# Fitting a nanobody to a charged site on an AAA+ ATPase

This site on a bacterial AAA+ ATPase domain-containing protein mixes hydrophobic side chains with acidic and basic ones. A binder must cover nonpolar surface without stranding charges away from water. All structures and outcomes here were computed, and experiments might show something different.

Target sequence: MPISVFDAISHLEQERYRAVVIHTVPEKSPSMSLFFQKLCKQANGKYLDLLEFFIQSPALSESIDRFSPEKFRGLLIEQSQGRSLLVVDRADFLLDTWRKSERQDFFRFINNQWDSYKDGMKAKLIIGLQTSQEIEALKILDSKDQSRIFRLHDFNDIG

Starting nanobody: EVQLLESGGGLVQAGDSLRLSCAASGRSISRFAMGWFRQAPGKEREFVAAIRRNDGSTYYADSVKGRFTISRDNAKNTVYLQMNSLKPEDTAIYYCAASRFNLGGFSDWEKYVHYWGQGTQVTVSS

Predicted structure:
Amino acid sequence: MPISVFDAISHLEQERYRAVVIHTVPEKSPSMSLFFQKLCKQANGKYLDLLEFFIQSPALSESIDRFSPEKFRGLLIEQSQGRSLLVVDRADFLLDTWRKSERQDFFRFINNQWDSYKDGMKAKLIIGLQTSQEIEALKILDSKDQSRIFRLHDFNDIG
Amino acid sequence: EVQLLESGGGLVQAGDSLRLSCAASGRSISRFAMGWFRQAPGKEREFVAAIRRNDGSTYYADSVKGRFTISRDNAKNTVYLQMNSLKPEDTAIYYCAASRFNLGGFSDWEKYVHYWGQGTQVTVSS
Repeated sequence: MPISVFDAISHLEQERYRAVVIHTVPEKSPSMSLFFQKLCKQANGKYLDLLEFFIQSPALSESIDRFSPEKFRGLLIEQSQGRSLLVVDRADFLLDTWRKSERQDFFRFINNQWDSYKDGMKAKLIIGLQTSQEIEALKILDSKDQSRIFRLHDFNDIG
Repeated sequence: EVQLLESGGGLVQAGDSLRLSCAASGRSISRFAMGWFRQAPGKEREFVAAIRRNDGSTYYADSVKGRFTISRDNAKNTVYLQMNSLKPEDTAIYYCAASRFNLGGFSDWEKYVHYWGQGTQVTVSS
């Protein structure tokens, strides 16, 4: 049964760990991008198209092989400053440059290191990704043992 | 930087096979997602096939699935497109493409290509 993404975001205000993953199949990636843009407009969130962010910076594009999970965490912290919600879209190209162990480190960060008790991480964080076996195997839960990994179609459309 | 040079194009009959090669120089292709695009006369350039840099997974346009195979040989710094069961509608200039980004599955792949080859003509007569 689809739920409101706004209700899900509101629930995150009660959570210590406020990062979630929303994923969809590649064919639905444009629909997910539109969904994120509408969400950010209505919730006064920051929309970050990570692929466009990198292509517009020759330095980042040229050094992508050295753009580690640690550097991405720093970017997320920086981009979230002064915002209640950060939505990062089209991040697959970056995660796909990492070794499996590095992707696992990043998902541990999503799980319990985007920590609202720490300065600089109070924003709610949504990471948009393409569906994969790795993502479907993730067990990232909230304080009520409910998943923080969502498929796009778990949510109602935004009007 | 990276320079890409396609070869293997030519004139063939419908039903024939042809293998295109894309030799890269300057940098190892292991650092890039590699792909093939084609442009028929009077039409926009379109995606044909791609191979990811990490796990080597492949993606194909629906019009070529089952007939075309992309592969790479990192030791020779070369990407291939094996084209089987060729049809007249496969007639086009075929371009090799490289991206620093691992872009499998994005429909707007073309605008994120960092390096293009010069193209090689494939003509399939009926």

Numbering runs sequentially along each chain, without an antibody scheme. Each variant was made from and compared with the reference, the best design so far.

## The loops and the edges of the site

The first variant, F32Y+S99I, changed two binder residues with no steady target contact. It scored below the starting design and could not be placed confidently on the target. The contacts did not explain why.

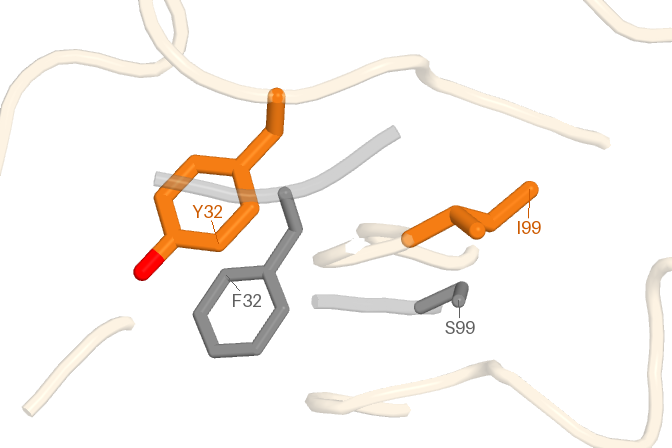
F32Y+S99I, with old side chains gray and new ones orange; target residues, blue elsewhere, are too distant to appear. In every panel, a dashed line is a polar contact in that particular model; only those that persist from model to model count as bonds in the text.

In N54S+L103V, the original N54 hydrogen-bonded to the backbone of target D96 and touched target T97, while L103 had no regular partner. The modelled interface deteriorated. S54 touched target D96, V103 reached target L51, and binder R52 bonded to target Q130, but these gains may not have repaid the lost backbone bond.

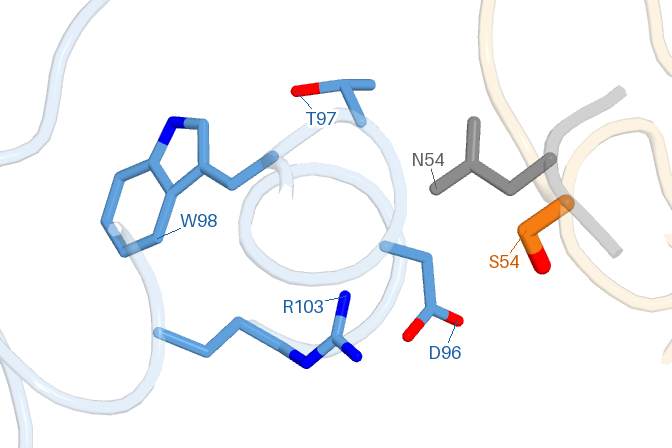
N54S beside target D96, T97, W98 and R103.

S99I+G105I+F106Y replaced the uninvolved S99, a glycine grazing target P26 and Q130, and a ring resting on target R90. The calculation disfavored it. Neither isoleucine found a partner, Y106 lay against target P26 instead, and binder D108 lost its salt bridge to target R90. Replacing the flexible glycine may have distorted CDR3.

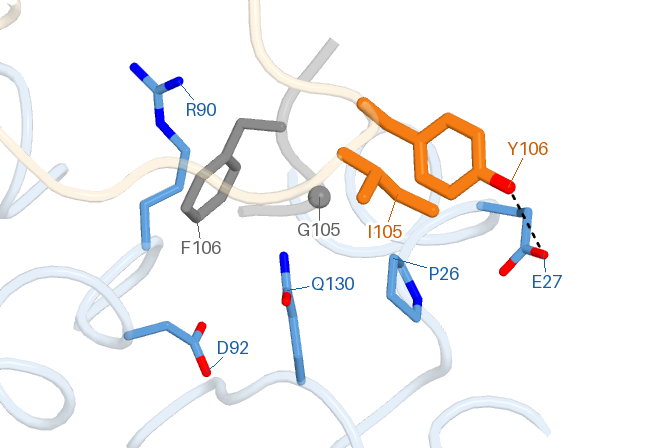
F106Y and G105I near target P26, R90 and Q130.

## The hydrophobic patch and its acidic rim

F101L+D108N altered that salt bridge along with F101, which nestled among target L51, I55, S61, I64 and F93. It scored far below the reference, with no reliable binding geometry. Leucine probably covered the patch less fully, while asparagine removed a complementary charge.

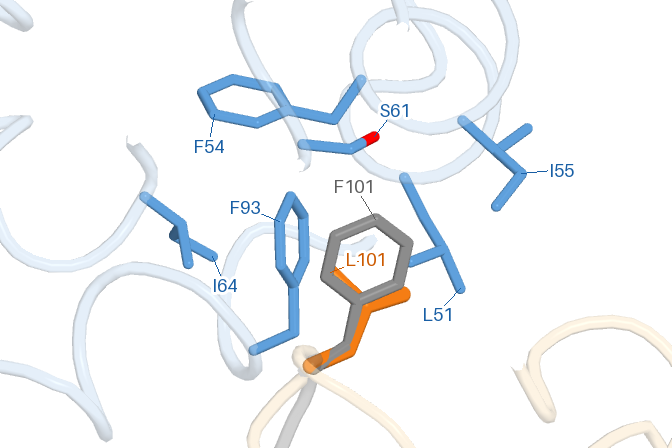
F101L overlaid on the reference pose, among target L51, I55, I64 and F93.

R53Q+N102D+G105D came next. R53 had paired with target D65 and touched target T97, N102 had bonded to the backbone of target D96, and G105 had made only glancing contact. The modelled interface deteriorated sharply, leaving no dependable pose. Removing a positive charge and adding two negative ones likely suited this acidic surface poorly.

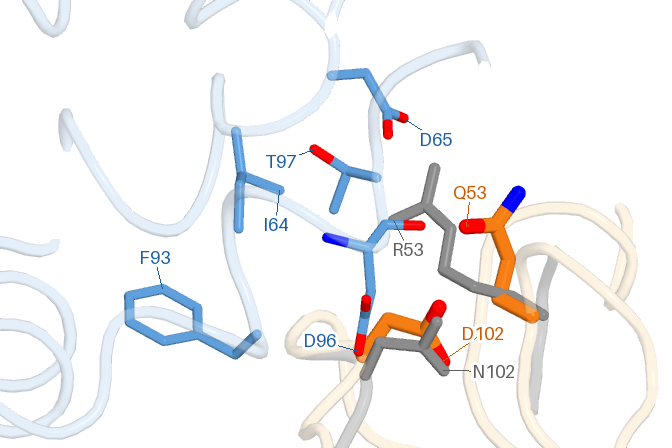
R53Q and N102D overlaid on the reference pose, near target D65, D96 and T97.

F101I+H114I exchanged the ring in the hydrophobic patch and a histidine brushing target I55 and S61. It was strongly disfavored, and its placement was uncertain. Branched isoleucine may have been a poor replacement for a flat ring, although H114I could also have contributed.

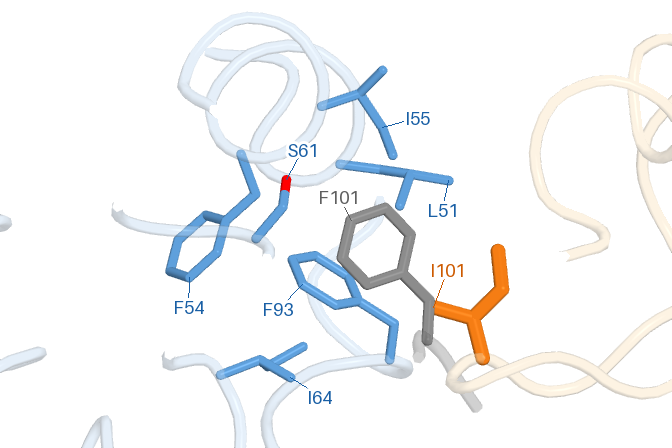
F101I among target L51, F54, I55, I64 and F93.

With N54T+F101H, the same ring changed alongside the asparagine bonded to target D96. The result fell far below the reference, with no convincing pose. Histidine is aromatic but smaller and more polar than phenylalanine, a plausible mismatch here, though its effect was not isolated.

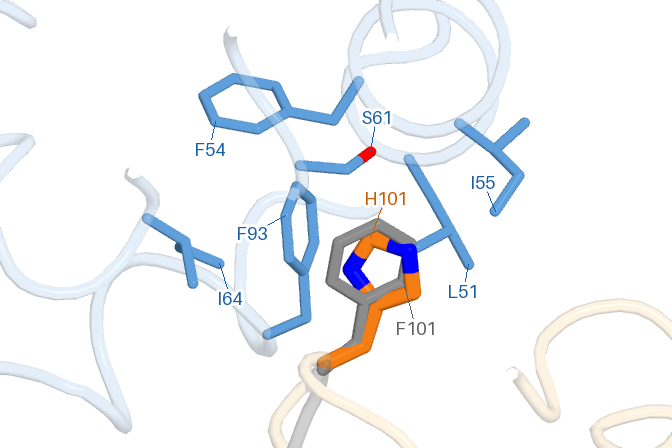
F101H overlaid on the reference pose, facing target L51, I55, I64 and F93.

R31H+R53N+H114L replaced both arginines paired with target D65, plus the lightly engaged H114. The calculation heavily disfavored it and found no trustworthy placement. Asparagine and mostly neutral histidine probably could not supply arginine's charge or reach.

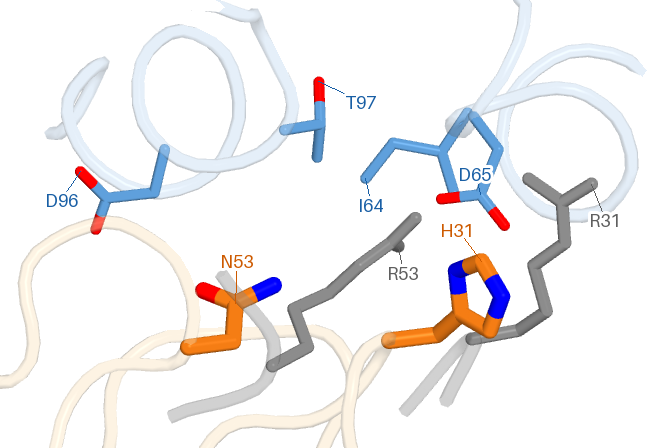
R53N and R31H near target I64, D65, D96 and T97.

## The aromatic residues of CDR3

F32Y+F106Y, still built on the starting design, added hydroxyls to the noncontacting F32 and to the ring against target R90. The modelled interface improved, and this became the reference. Y32 remained without a steady partner, while Y106 kept target R90 and added target S29. Binder R52 and N54 gained hydrogen bonds to target Q130 and R103 respectively, and binder R100 met target I64. Tyrosine may have extended the packing at 106. Both substitutions had appeared in disfavored variants containing S99I, so their companions apparently mattered.

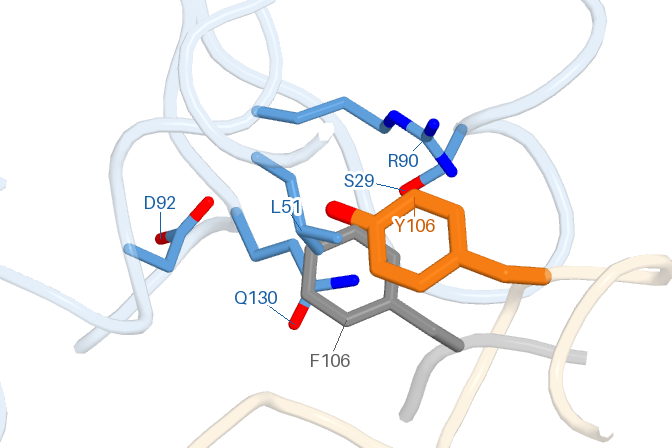
F106Y beside target S29, R90 and Q130.

F101N+Y106S removed two rings, one contacting target L51, F54, I55, I64 and F93, the other target S29 and R90. It scored below the new reference. The nanobody adopted a different pose in which neither new residue made steady contact, suggesting that small polar groups could not replace the rings' broad surfaces.

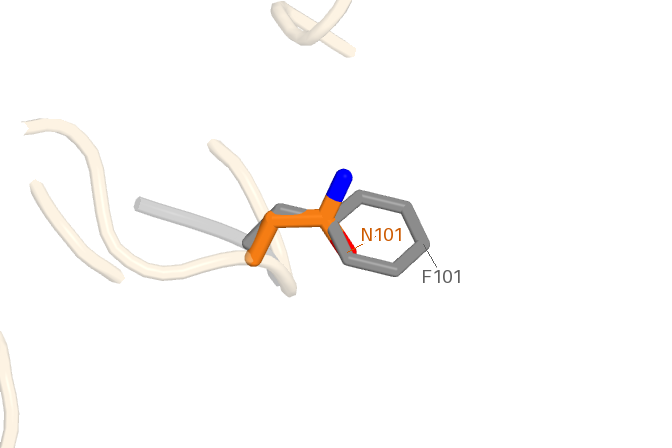
F101N, with the reference binder overlaid on the new pose and no target residue close enough to draw.

In R53H+F101M, the patch-covering ring changed together with an arginine that bridged to target D65 and touched target D96 and T97. A large deterioration followed, and the model gave no secure pose. Flexible methionine may have packed less well than the ring, and the salt bridge was probably lost too.

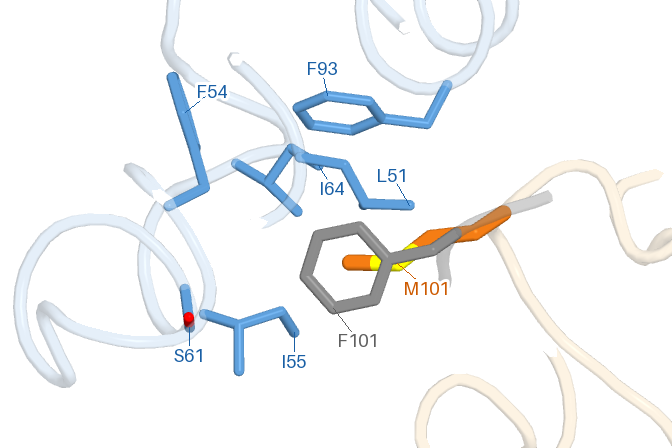
F101M among target L51, F54, I55, I64 and F93.

## The surrounding salt bridges

R100H+K111H shortened an arginine lying against target I64 and a lysine paired with target E52. It scored far below the reference. In a shifted pose, H100 touched target S61 and E62, and H111 hydrogen-bonded to target E52. Binder R31 lost target D65, binder R52 lost target D92 and Q130, and binder E1 approached the like-charged target E62. Reduced positive charge may have unsettled the wider network.

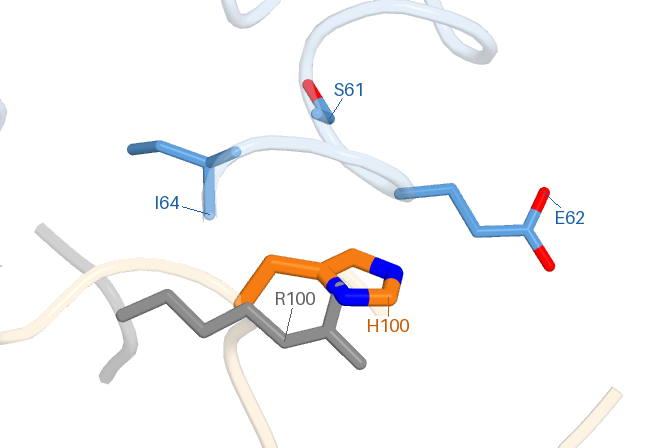
R100H beside target S61, E62 and I64.

R52Y+D108N removed opposite charges. R52 had bridged to target D92 and D96 and bonded to target Q130, while D108 had paired with target R90 near the like-charged target E52. The calculation disfavored the change. Y52 only grazed target D96, and N108 had no steady partner. New bridges from binder R27 and R100 to target E62 apparently did not compensate.

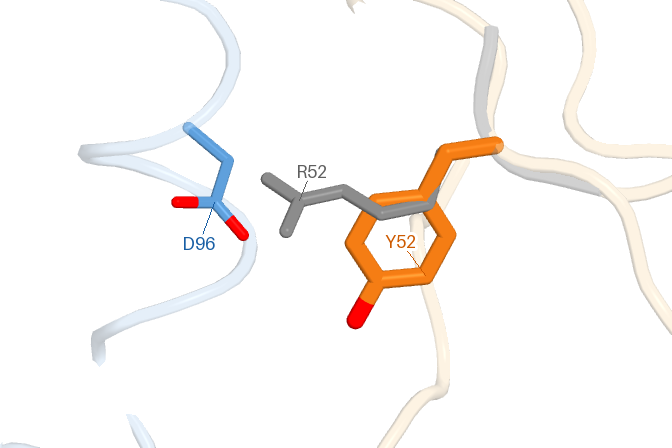
R52Y near target D96, with the reference binder overlaid on the new pose.

## Where the patch meets polar residues

F101Y+G104S+Y112L changed the ring in the patch, a glycine whose backbone bonded to target Q130, and a tyrosine that touched target L51 and I55 and bonded to target E52 and R90. The modelled interface improved greatly, making this the reference. Y101 kept the hydrophobic contacts and added a hydrogen bond to target S61. S104 preserved the backbone bond, and L112 touched only target L51. Tyrosine plausibly suited a nonpolar patch with a polar edge, but no variant separated the three substitutions.

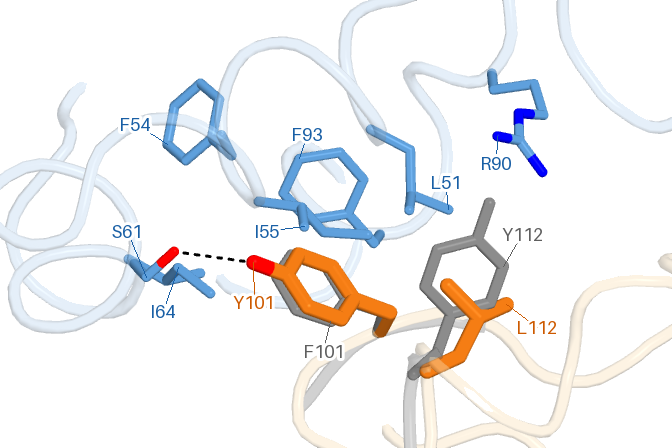
F101Y and Y112L near target L51, I55, S61, R90 and F93.

R53Q+Y106Q+D108Y replaced the arginine contacting target D65 and T97, the ring against target S29 and R90, and the aspartate paired with target R90. It was strongly disfavored. The pose shifted: Q53 merely brushed target D65, Q106 bonded to target Q130, and Y108 lay against target L51 and F93. Binder Y59 lost target P26 and E27, and binder K65 lost its bridge to target E27. The new contacts probably could not offset the missing charge pairs.

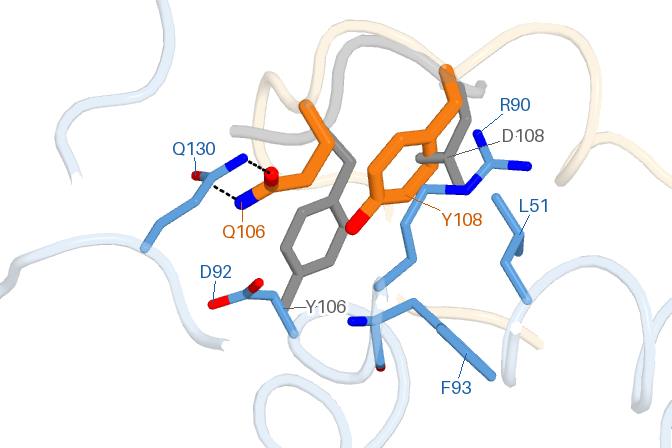
Y106Q and D108Y near target L51, R90, F93 and Q130, with the reference binder overlaid on the new pose.

## What the target wants from a binder

The best design carried F32Y+F101Y+G104S+F106Y+Y112L. It scored far above the start and had a confidently predicted interface.

Final nanobody: EVQLLESGGGLVQAGDSLRLSCAASGRSISRYAMGWFRQAPGKEREFVAAIRRNDGSTYYADSVKGRFTISRDNAKNTVYLQMNSLKPEDTAIYYCAASRYNLSGYSDWEKLVHYWGQGTQVTVSS

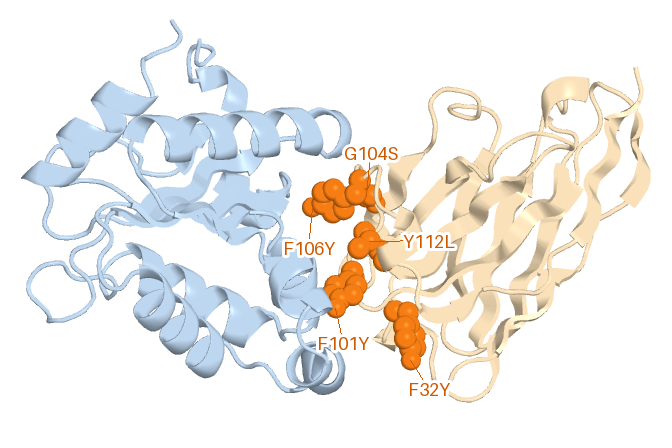
The final complex, with the target pale blue, the binder pale orange and substituted side chains as orange spheres.

The predictions favored a six-membered aromatic ring at binder position 101, with tyrosine covering the hydrophobic patch and reaching target S61, and another at 106 against target S29 and R90. Around these they favored complementary charges: binder R31, R53 and R100 at target D65, binder R52 at target D92 and D96, binder K111 at target E52, binder K65 at target E27, and binder D108 at target R90.

Because substitutions always came in groups, these preferences remain inferences. The calculations argued against aliphatic or smaller polar residues at 101, removing the ring at 106, neutralizing the salt bridges, and adding negative charge beside the target's aspartates.